Designing a minibinder against a Pedobacter lipocalin-like protein

How can a small protein grip a surface where greasy side chains lie among positive charges? This site on the lipocalin-like domain-containing protein from Pedobacter consists mostly of strands, with isoleucines and leucines interspersed with lysines. Covering the nonpolar groups is generally favorable, but stripping water from the charged ones carries a cost.

Target sequence: MKKTLLIIFVAIGIHAQAQNKSLDQKLIGKWKAISKIEIEKTNGEVSETEKELYKAGEKSYEFTKKNTVIISQGYGKHKEELPAFSQANKLFLGKDNKNKTPYIVSFGQGKVKLLKTETKTKKGKNIVETEEVILIQ

Starting binder, 66 residues: GDDFWDQSLSARLFSPEELAELRDFIAENERDIRAEGDPERRAENQRYLDELMEYYRALVAAAEAQ

The predicted pose of the binder on its target:
């Protein structure tokens, strides 16, 4: 029993690390963020909206060939490197990213849109949170 | 292509006041670019500003389609 469970967890962990984790080649490289918009809807109605707009050089995402993203903020003063992989049009970011809602990736001419929608129930209410990040080369 | 902006969060999320603030934000970016002394960085920042202007125009167009 214990040995079987250990083998399963170790095998799963090893396979996840040994990986098919890769990033879409179209994502590889440095992207400048122009906006991040977050919307919260409660029972179908907008209950909160946050909009961030960035100046040139303020925020960037660099997707690397090592299955990470380097997120730079504060005009390069603050950098964070997080695990990242993509599968089809989905982008999985951050520690433990297989257990998190991915972003849906859309490409335009020299542009990328990352869209994440999460739904939860809080105090009997349906909460839908949407995040959109727009990146440019 | 064309659907990139149409499928973005719309100008219905930007009030006329917020659109005016975005225009002012763009003007501030332009001043910062003119103050940049490095030609390569200035050119890169100008390309960024051009895309931010396109974003603004898309939001205005969406608002006017109301």
């Amino acid at each position: 029993m214990k040995k079987t469970l250990l083998i399963i967890f170790v095998a799963i962990g090893i396979h996840a690390q040994a990986q098919n984790k890769s990033l879409d080649q179209k994502l590889i490289g440095k992207w400048k963020a122009i906006s991040k918009i977050e919307i919260e809807k409660t029972n179908g109605e907008v209950s909160e909206t946050e909009k961030e707009l960035y100046k040139a050089g303020e925020k960037s995402y660099e997707f690397t060939k090592k299955n990470t993203v380097i997120i730079s903020q504060g005009y390069g003063k603050h950098k964070e490197e997080l695990p990242a992989f993509s599968q089809a049009n989905k982008l999985f970011l951050g520690k433990d990213n297989k257990n998190k809602t991915p972003y849906i990736v859309s490409f335009g001419q020299g542009k990328v849109k990352l869209l994440k929608t999460e739904t939860k129930t809080k105090k009997g209410k349906n909460i839908v949170e949407t995040e959109e990040v727009i990146l440019i080369q | 292509g064309d659907d990139f902006w149409d499928q973005s969060l719309s100008a219905r999320l930007f009030s006329p006041e917020e659109l005016a603030e975005l225009r002012d934000f763009i003007a501030e970016n332009e001043r910062d670019i003119r103050a940049e002394g490095d030609p390569e960085r200035r050119a890169e920042n100008q390309r960024y500003l051009d895309e931010l202007m396109e974003y603004y125009r898309a939001l205005v167009a969406a608002a006017e389609a109301q």

All structures and changes in binding described here come from computation, not from experiment. The binder meets the target through an N-terminal loop and two helices. Mutations always refer to the binder, and each design is built on and compared with the running best, initially the starting sequence.

1. Phe25 in helix 1 lies against target Leu53, Tyr54 and Lys55. What does F25D do? Result: The design is predicted to bind worse. Asp25 forms a salt bridge with target Lys55 but gives up the ring's packing, suggesting that a charge pair cannot replace nonpolar coverage here.

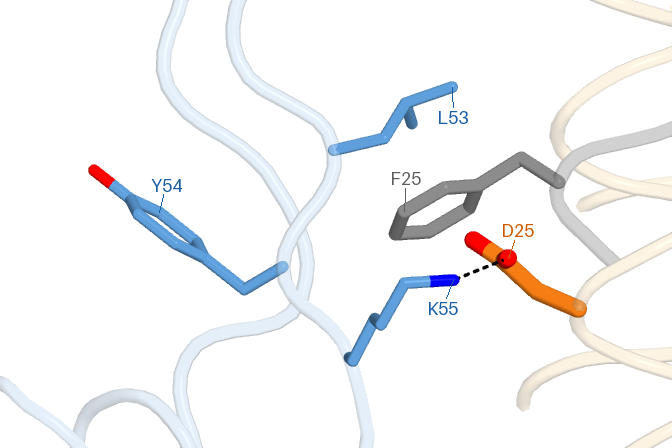
F25D beside target Leu53, Tyr54 and Lys55, with the old side chain gray, the new one orange and target residues blue. The close-ups each come from a single predicted structure, whose polar contacts are dashed; the discussion ignores those that don't recur across predictions.

2. Loop residue Phe14 touches target Ile37 and Lys51. How does F14Y fare? Result: The modelled interaction gets weaker. Tyr14 keeps target Lys51 but loses Ile37, perhaps because the hydroxyl shifts the ring away from that nonpolar neighbor.

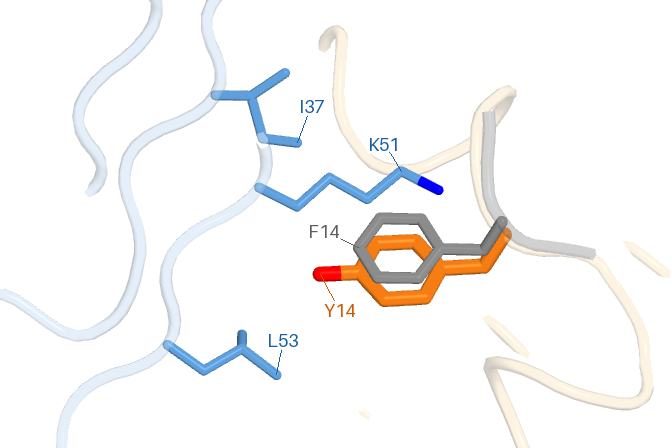
F14Y with target Ile37, Lys51 and Leu53.

3. Glu18 in helix 1 forms a salt bridge with target Lys51. Tyr48 in helix 2 covers a patch including target Ile34 and Ile136, and hydrogen-bonds to the target backbone at Ala33 and Tyr54. What follows from E18I with Y48F? Result: This is a poorer predicted binder. Both positions keep their packing but lose their polar bonds, and binder Leu13 loses its backbone hydrogen bond to target Lys51. Either mutation could be responsible.

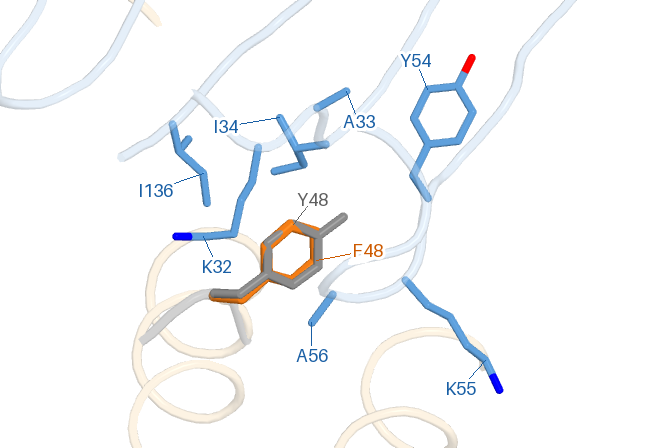
Y48F with target Lys32, Ala33, Ile34, Tyr54, Lys55, Ala56 and Ile136.

4. Glu28 in helix 1 and Glu44 in helix 2 pair with target Lys55 and Lys32, respectively. What if E28D and E44D shorten both? Result: The change is predicted to be neutral and is not kept. Asp44 retains its salt bridge while Asp28 only grazes its lysine, so the bridge from position 28 may be dispensable.

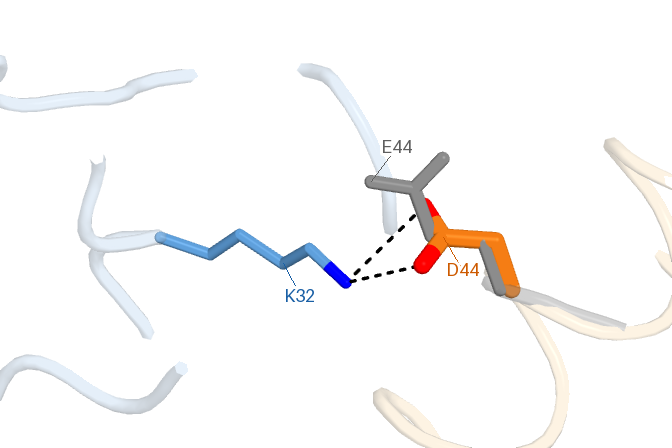
E44D with target Lys32.

5. Asn29 in helix 1 touches target Lys55 and hydrogen-bonds to the backbone of target Ala56. What is the effect of N29W? Result: The design is far inferior by the score. Trp29 touches both residues without the hydrogen bond, while binder Asn45 loses target Ala56 and binder Tyr48 stops resting against target Tyr54. The bulky indole may crowd its neighbors.

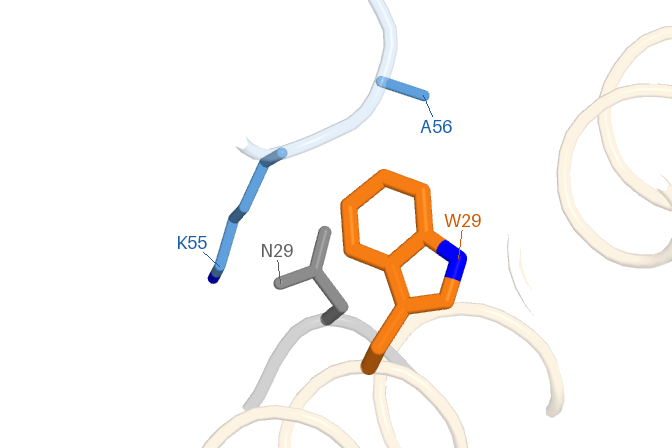
N29W with target Lys55 and Ala56.

6. In helix 2, Tyr48 spans its broad patch and bonds to the target backbone, while Glu51 rests on target Ile136. How do Y48I and E51I perform together? Result: They are predicted to be deleterious. Ile51 reaches target Ile34 and Ile136, but Ile48 retains only target Ala56 and Ile136, without hydrogen bonds. That smaller footprint may matter in this setting, though the two effects are not separated.

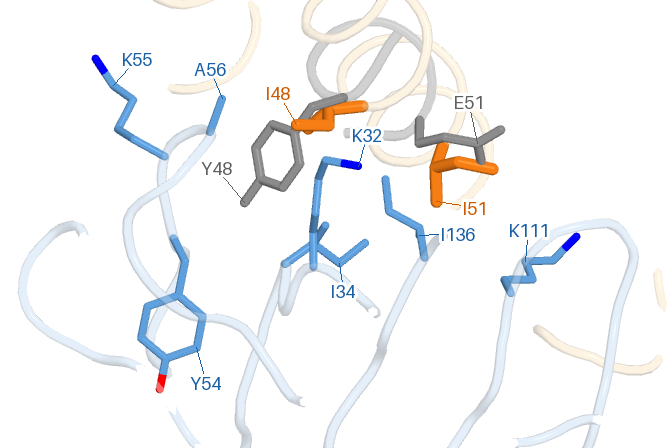
Y48I and E51I with target residues including Ile34, Tyr54, Ala56 and Ile136.

7. Loop residue Leu13 touches target Ile39 and bonds through its backbone to target Lys51, while Glu44 pairs with target Lys32. What happens with L13I and E44F? Result: Predicted binding is worse. Ile13 adds packing against target Ile37 and Lys51, and Phe44 touches target Lys32 without a salt bridge. The lost charge pair may outweigh the added packing, but neither mutation is tested alone.

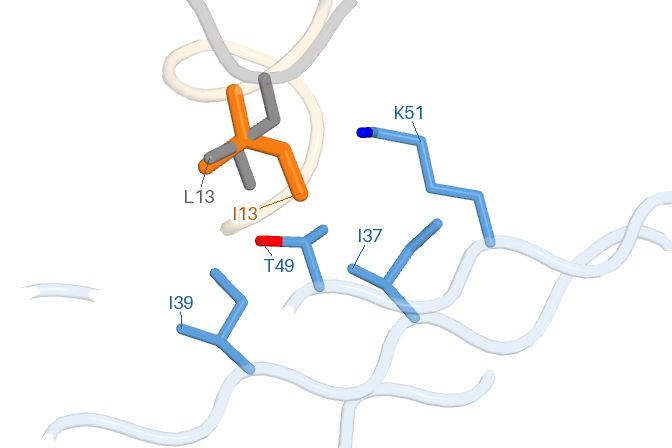
L13I with target Ile37, Ile39, Thr49 and Lys51.

8. Leu22 in helix 1 meets target Leu53. What does L22F do? Result: The modelled interaction gets stronger, and this design becomes the running best. Phe22 has the same partner, so no new contact explains the gain. Its larger surface may simply cover the leucine more fully.

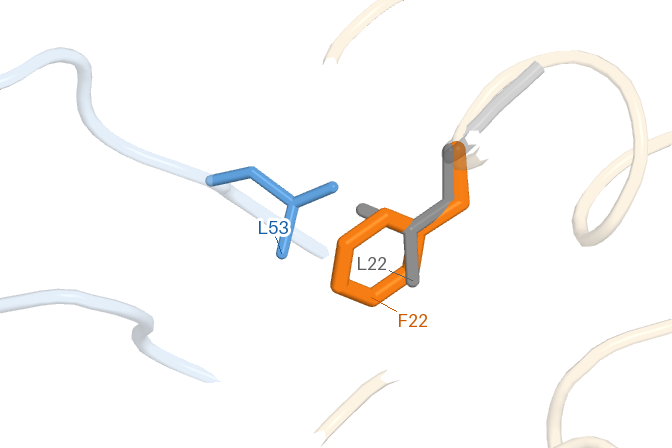
L22F with target Leu53.

9. In the loop, Trp5 contacts target Ile34, Lys111 and Ile134, while Leu9 contacts target Ile39, Leu115, Thr130 and Glu132. How do W5F and L9M fare? Result: The design is a better predicted binder, and both mutations carry forward. Phe5 keeps the same partners. Met9 adds target Ile37 and preserves a backbone hydrogen bond to target Glu132. Flexible methionine may fit this surface more closely, although the smaller ring could also contribute.

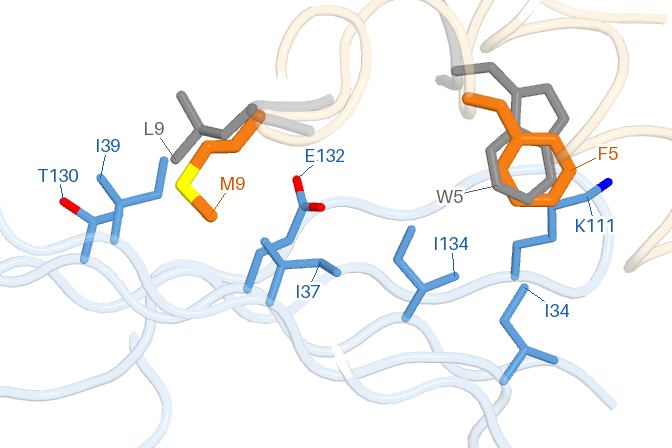
L9M and W5F with target residues including Ile34, Ile37, Ile39, Glu132 and Ile134.

10. Phe25 still covers target Leu53, Tyr54 and Lys55. What comes of F25E? Result: The design is predicted to bind far worse. Glu25 finds no lasting partner, and binder Phe4 loses its backbone hydrogen bond to target Lys113. Removing the ring probably uncovers a nonpolar patch and alters how the binder sits.

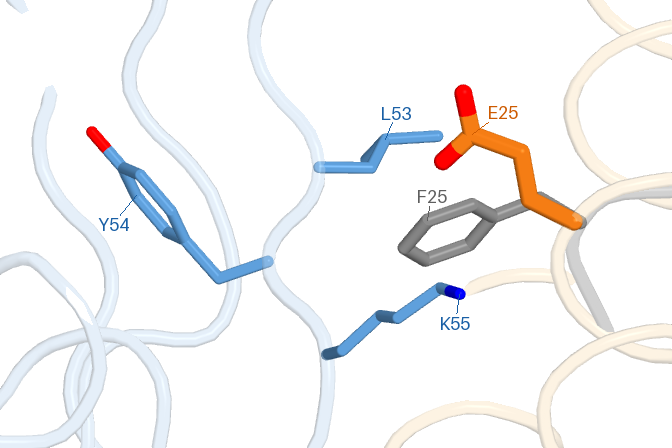
F25E with target Leu53, Tyr54 and Lys55.

11. Glu54 in helix 2 only brushes target Lys111. What does E54D change? Result: Predicted binding is about the same, and the running best stands. Asp54 makes no persistent contact, consistent with a peripheral position that had little to lose.

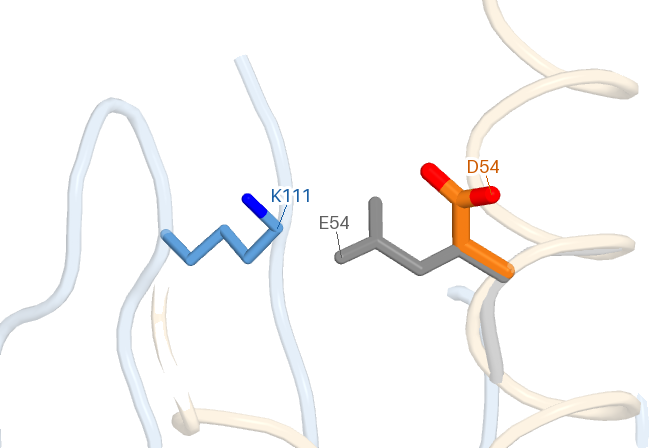
E54D with target Lys111.

12. Met9 lies across target Ile37, Ile39, Leu115, Thr130 and Glu132, and Phe25 across target Leu53 through Lys55. What about M9L with F25E? Result: The modelled interaction gets much weaker. Leu9 keeps only target Ile39 and Glu132. Glu25 touches only target Lys55, which loses its salt bridges to binder Glu28 and Asp32. Given design 10, F25E could account for the decline by itself.

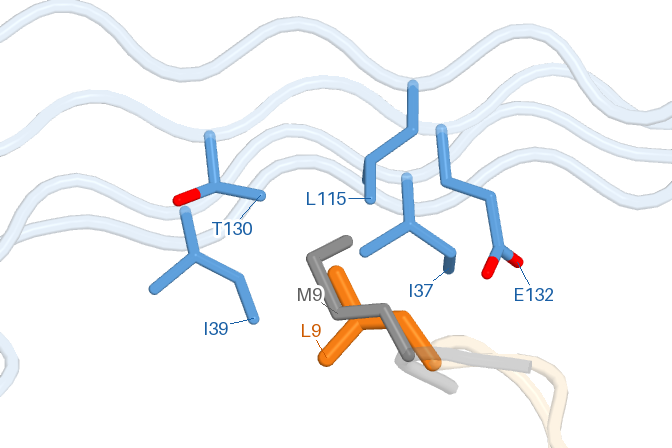
M9L with target Ile37, Ile39, Leu115, Thr130 and Glu132.

13. Leu13 sits against target Ile39, and Asn45 in helix 2 against target Ala56. How do L13W and N45M perform? Result: The pair is predicted to be neutral and is left behind. Trp13 adds target Lys41 and keeps the backbone bond to target Lys51, whereas Met45 scarcely reaches the alanine. Small gains and losses may cancel.

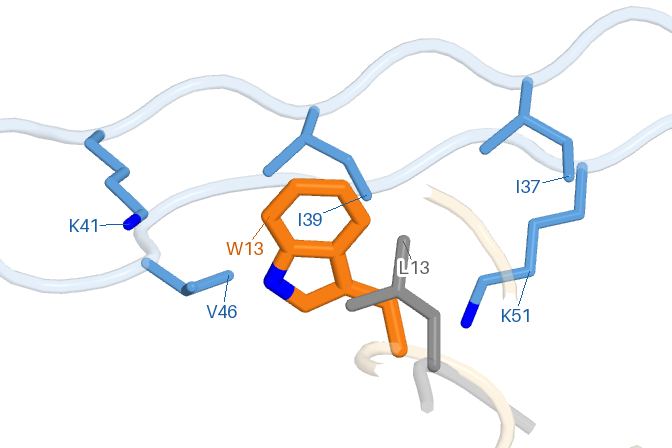
L13W with target Ile37, Ile39, Lys41, Val46 and Lys51.

14. Phe22 rests on target Leu53, and Asn29 now only skims target Lys55 and Ala56. What follows from F22K with N29Y? Result: The design is about level by the score and is not adopted. Lys22 still touches the leucine and bonds to the backbone of target Lys51. Tyr29 meets target Lys55 and bonds to the backbone of target Ala56. These additions may offset losses elsewhere, including contact between binder Met9 and target Ile39.

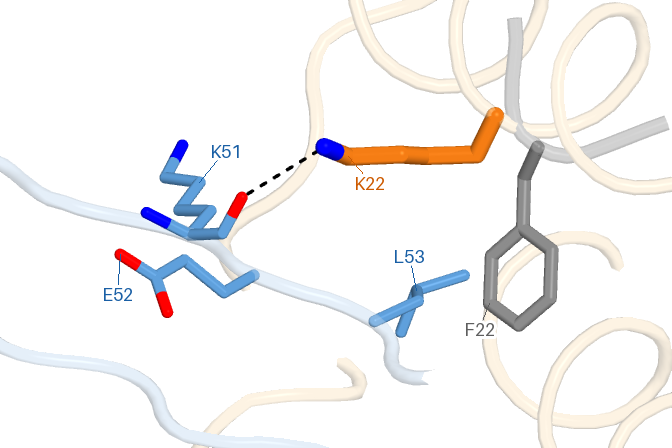
F22K with target Lys51, Glu52 and Leu53.

15. Glu18 lies along target Lys51 and pairs with its charge. What does E18L do alone? Result: It yields a much poorer predicted binder. Leu18 still touches the lysine, but the salt bridge disappears, as does the backbone bond from binder Leu13. Design 3 shows the same losses, suggesting that the acid helps hold this region in place.

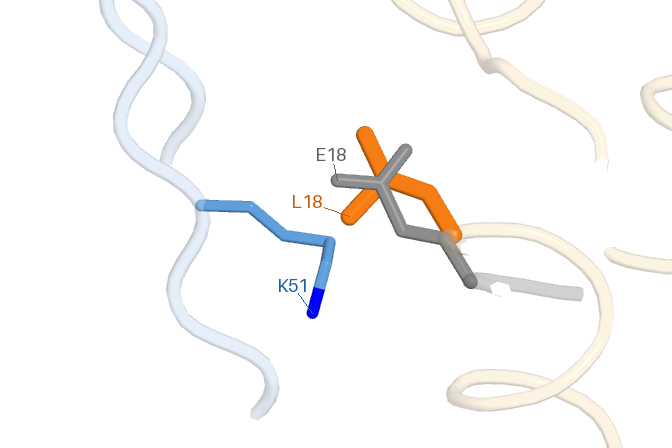
E18L with target Lys51.

16. Loop residue Ser8 lightly contacts target Lys113, Glu132 and Ile134. Glu51 touches target Ile136 and now pairs with target Lys111. How do S8A and E51I fare? Result: The design is superior by the score and becomes the running best. Ala8 remains marginal, and Ile51 keeps target Ile136 without the salt bridge. The contacts do not explain the gain, though a nonpolar side chain may better suit that isoleucine. Either mutation could contribute.

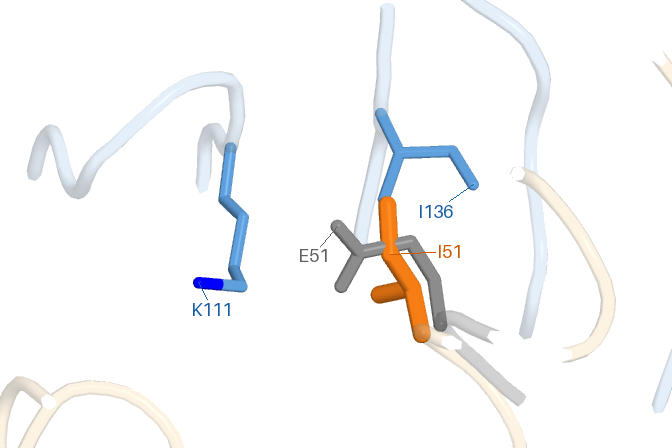
E51I with target Lys111 and Ile136.

17. Tyr48 contacts target Lys32, Ile34, Lys55, Ala56 and Ile136 and bonds to the target backbone. What is the effect of Y48I alone? Result: The modelled interaction is essentially unchanged, and Tyr48 stays. Ile48 loses the hydrogen bonds along with target Ile34 and Lys55. Binder Arg47 gains a bond to the backbone of target Gln137, which may compensate, though it also nears the like charge of target Lys32. The contrast with design 6 suggests that the tyrosine's value depends on its surroundings.

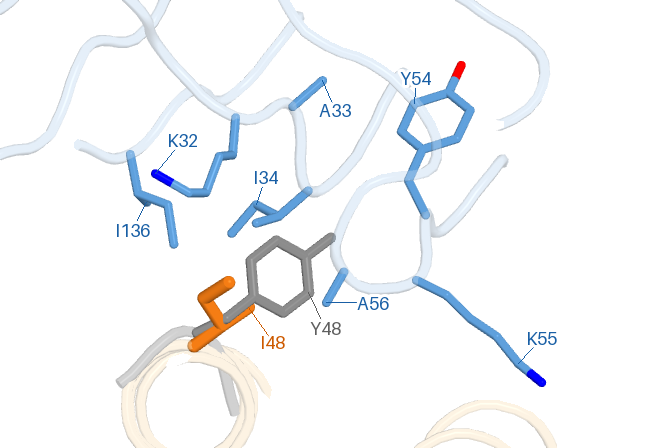
Y48I with target Lys32, Ala33, Ile34, Tyr54, Lys55, Ala56 and Ile136.

18. Ala8 grazes target Lys113 and Glu132, while Asp32 in helix 1 pairs with target Lys55. What happens with A8Q and D32P? Result: Together they are predicted to be strongly deleterious. Neither new residue holds a contact, and binder Met9 and Ser10 lose their hydrogen bonds to target Glu132. Proline may distort the helix as well as removing the charge, and glutamine may displace the loop.

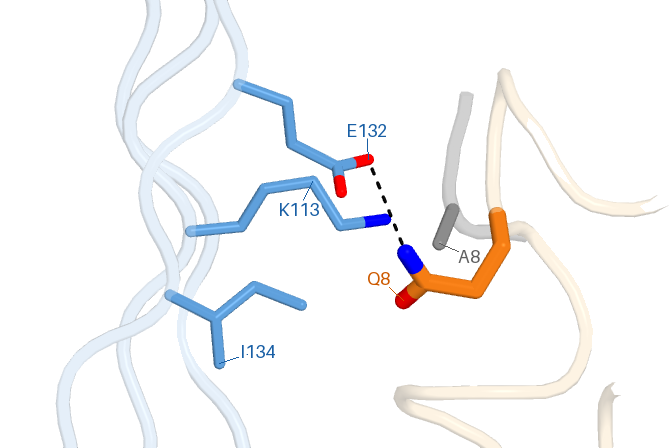
A8Q with target Lys113, Glu132 and Ile134.

The best overall is design 16, which carries W5F, S8A, L9M, L22F and E51I. It is predicted to bind far better than the start, and its interface is modelled with confidence.

Final sequence: GDDFFDQAMSARLFSPEELAEFRDFIAENERDIRAEGDPERRAENQRYLDILMEYYRALVAAAEAQ

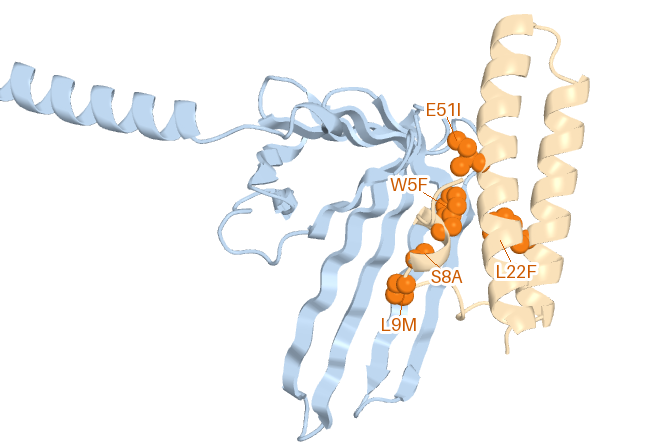
The final complex, with the target pale blue, the binder pale orange and side chains that differ from the start as orange spheres.

The predictions favor nonpolar coverage bordered by acids that meet the target's lysines. In the binder's loop, that means Phe4 and Phe5 near target Ile134, with Met9, Leu13 and Phe14 over the target's Ile37 and Ile39 patch. In helix 1 they favor Phe22 and especially Phe25 against target Leu53, and an acid at position 18 for target Lys51. In helix 2, Tyr48, Ile51 and Tyr55 cover the region around target Ile34 and Ile136, although position 48 can accept isoleucine. Phe5, Met9, Ala8 and Ile51 earn their places only as members of paired mutations.

The predictions disfavor an acid at binder position 25, a nonpolar replacement for Glu18, tyrosine at 14 and tryptophan at 29, as well as Gln8 combined with Pro32. They leave more freedom in the length of the acids at positions 28, 44 and 54.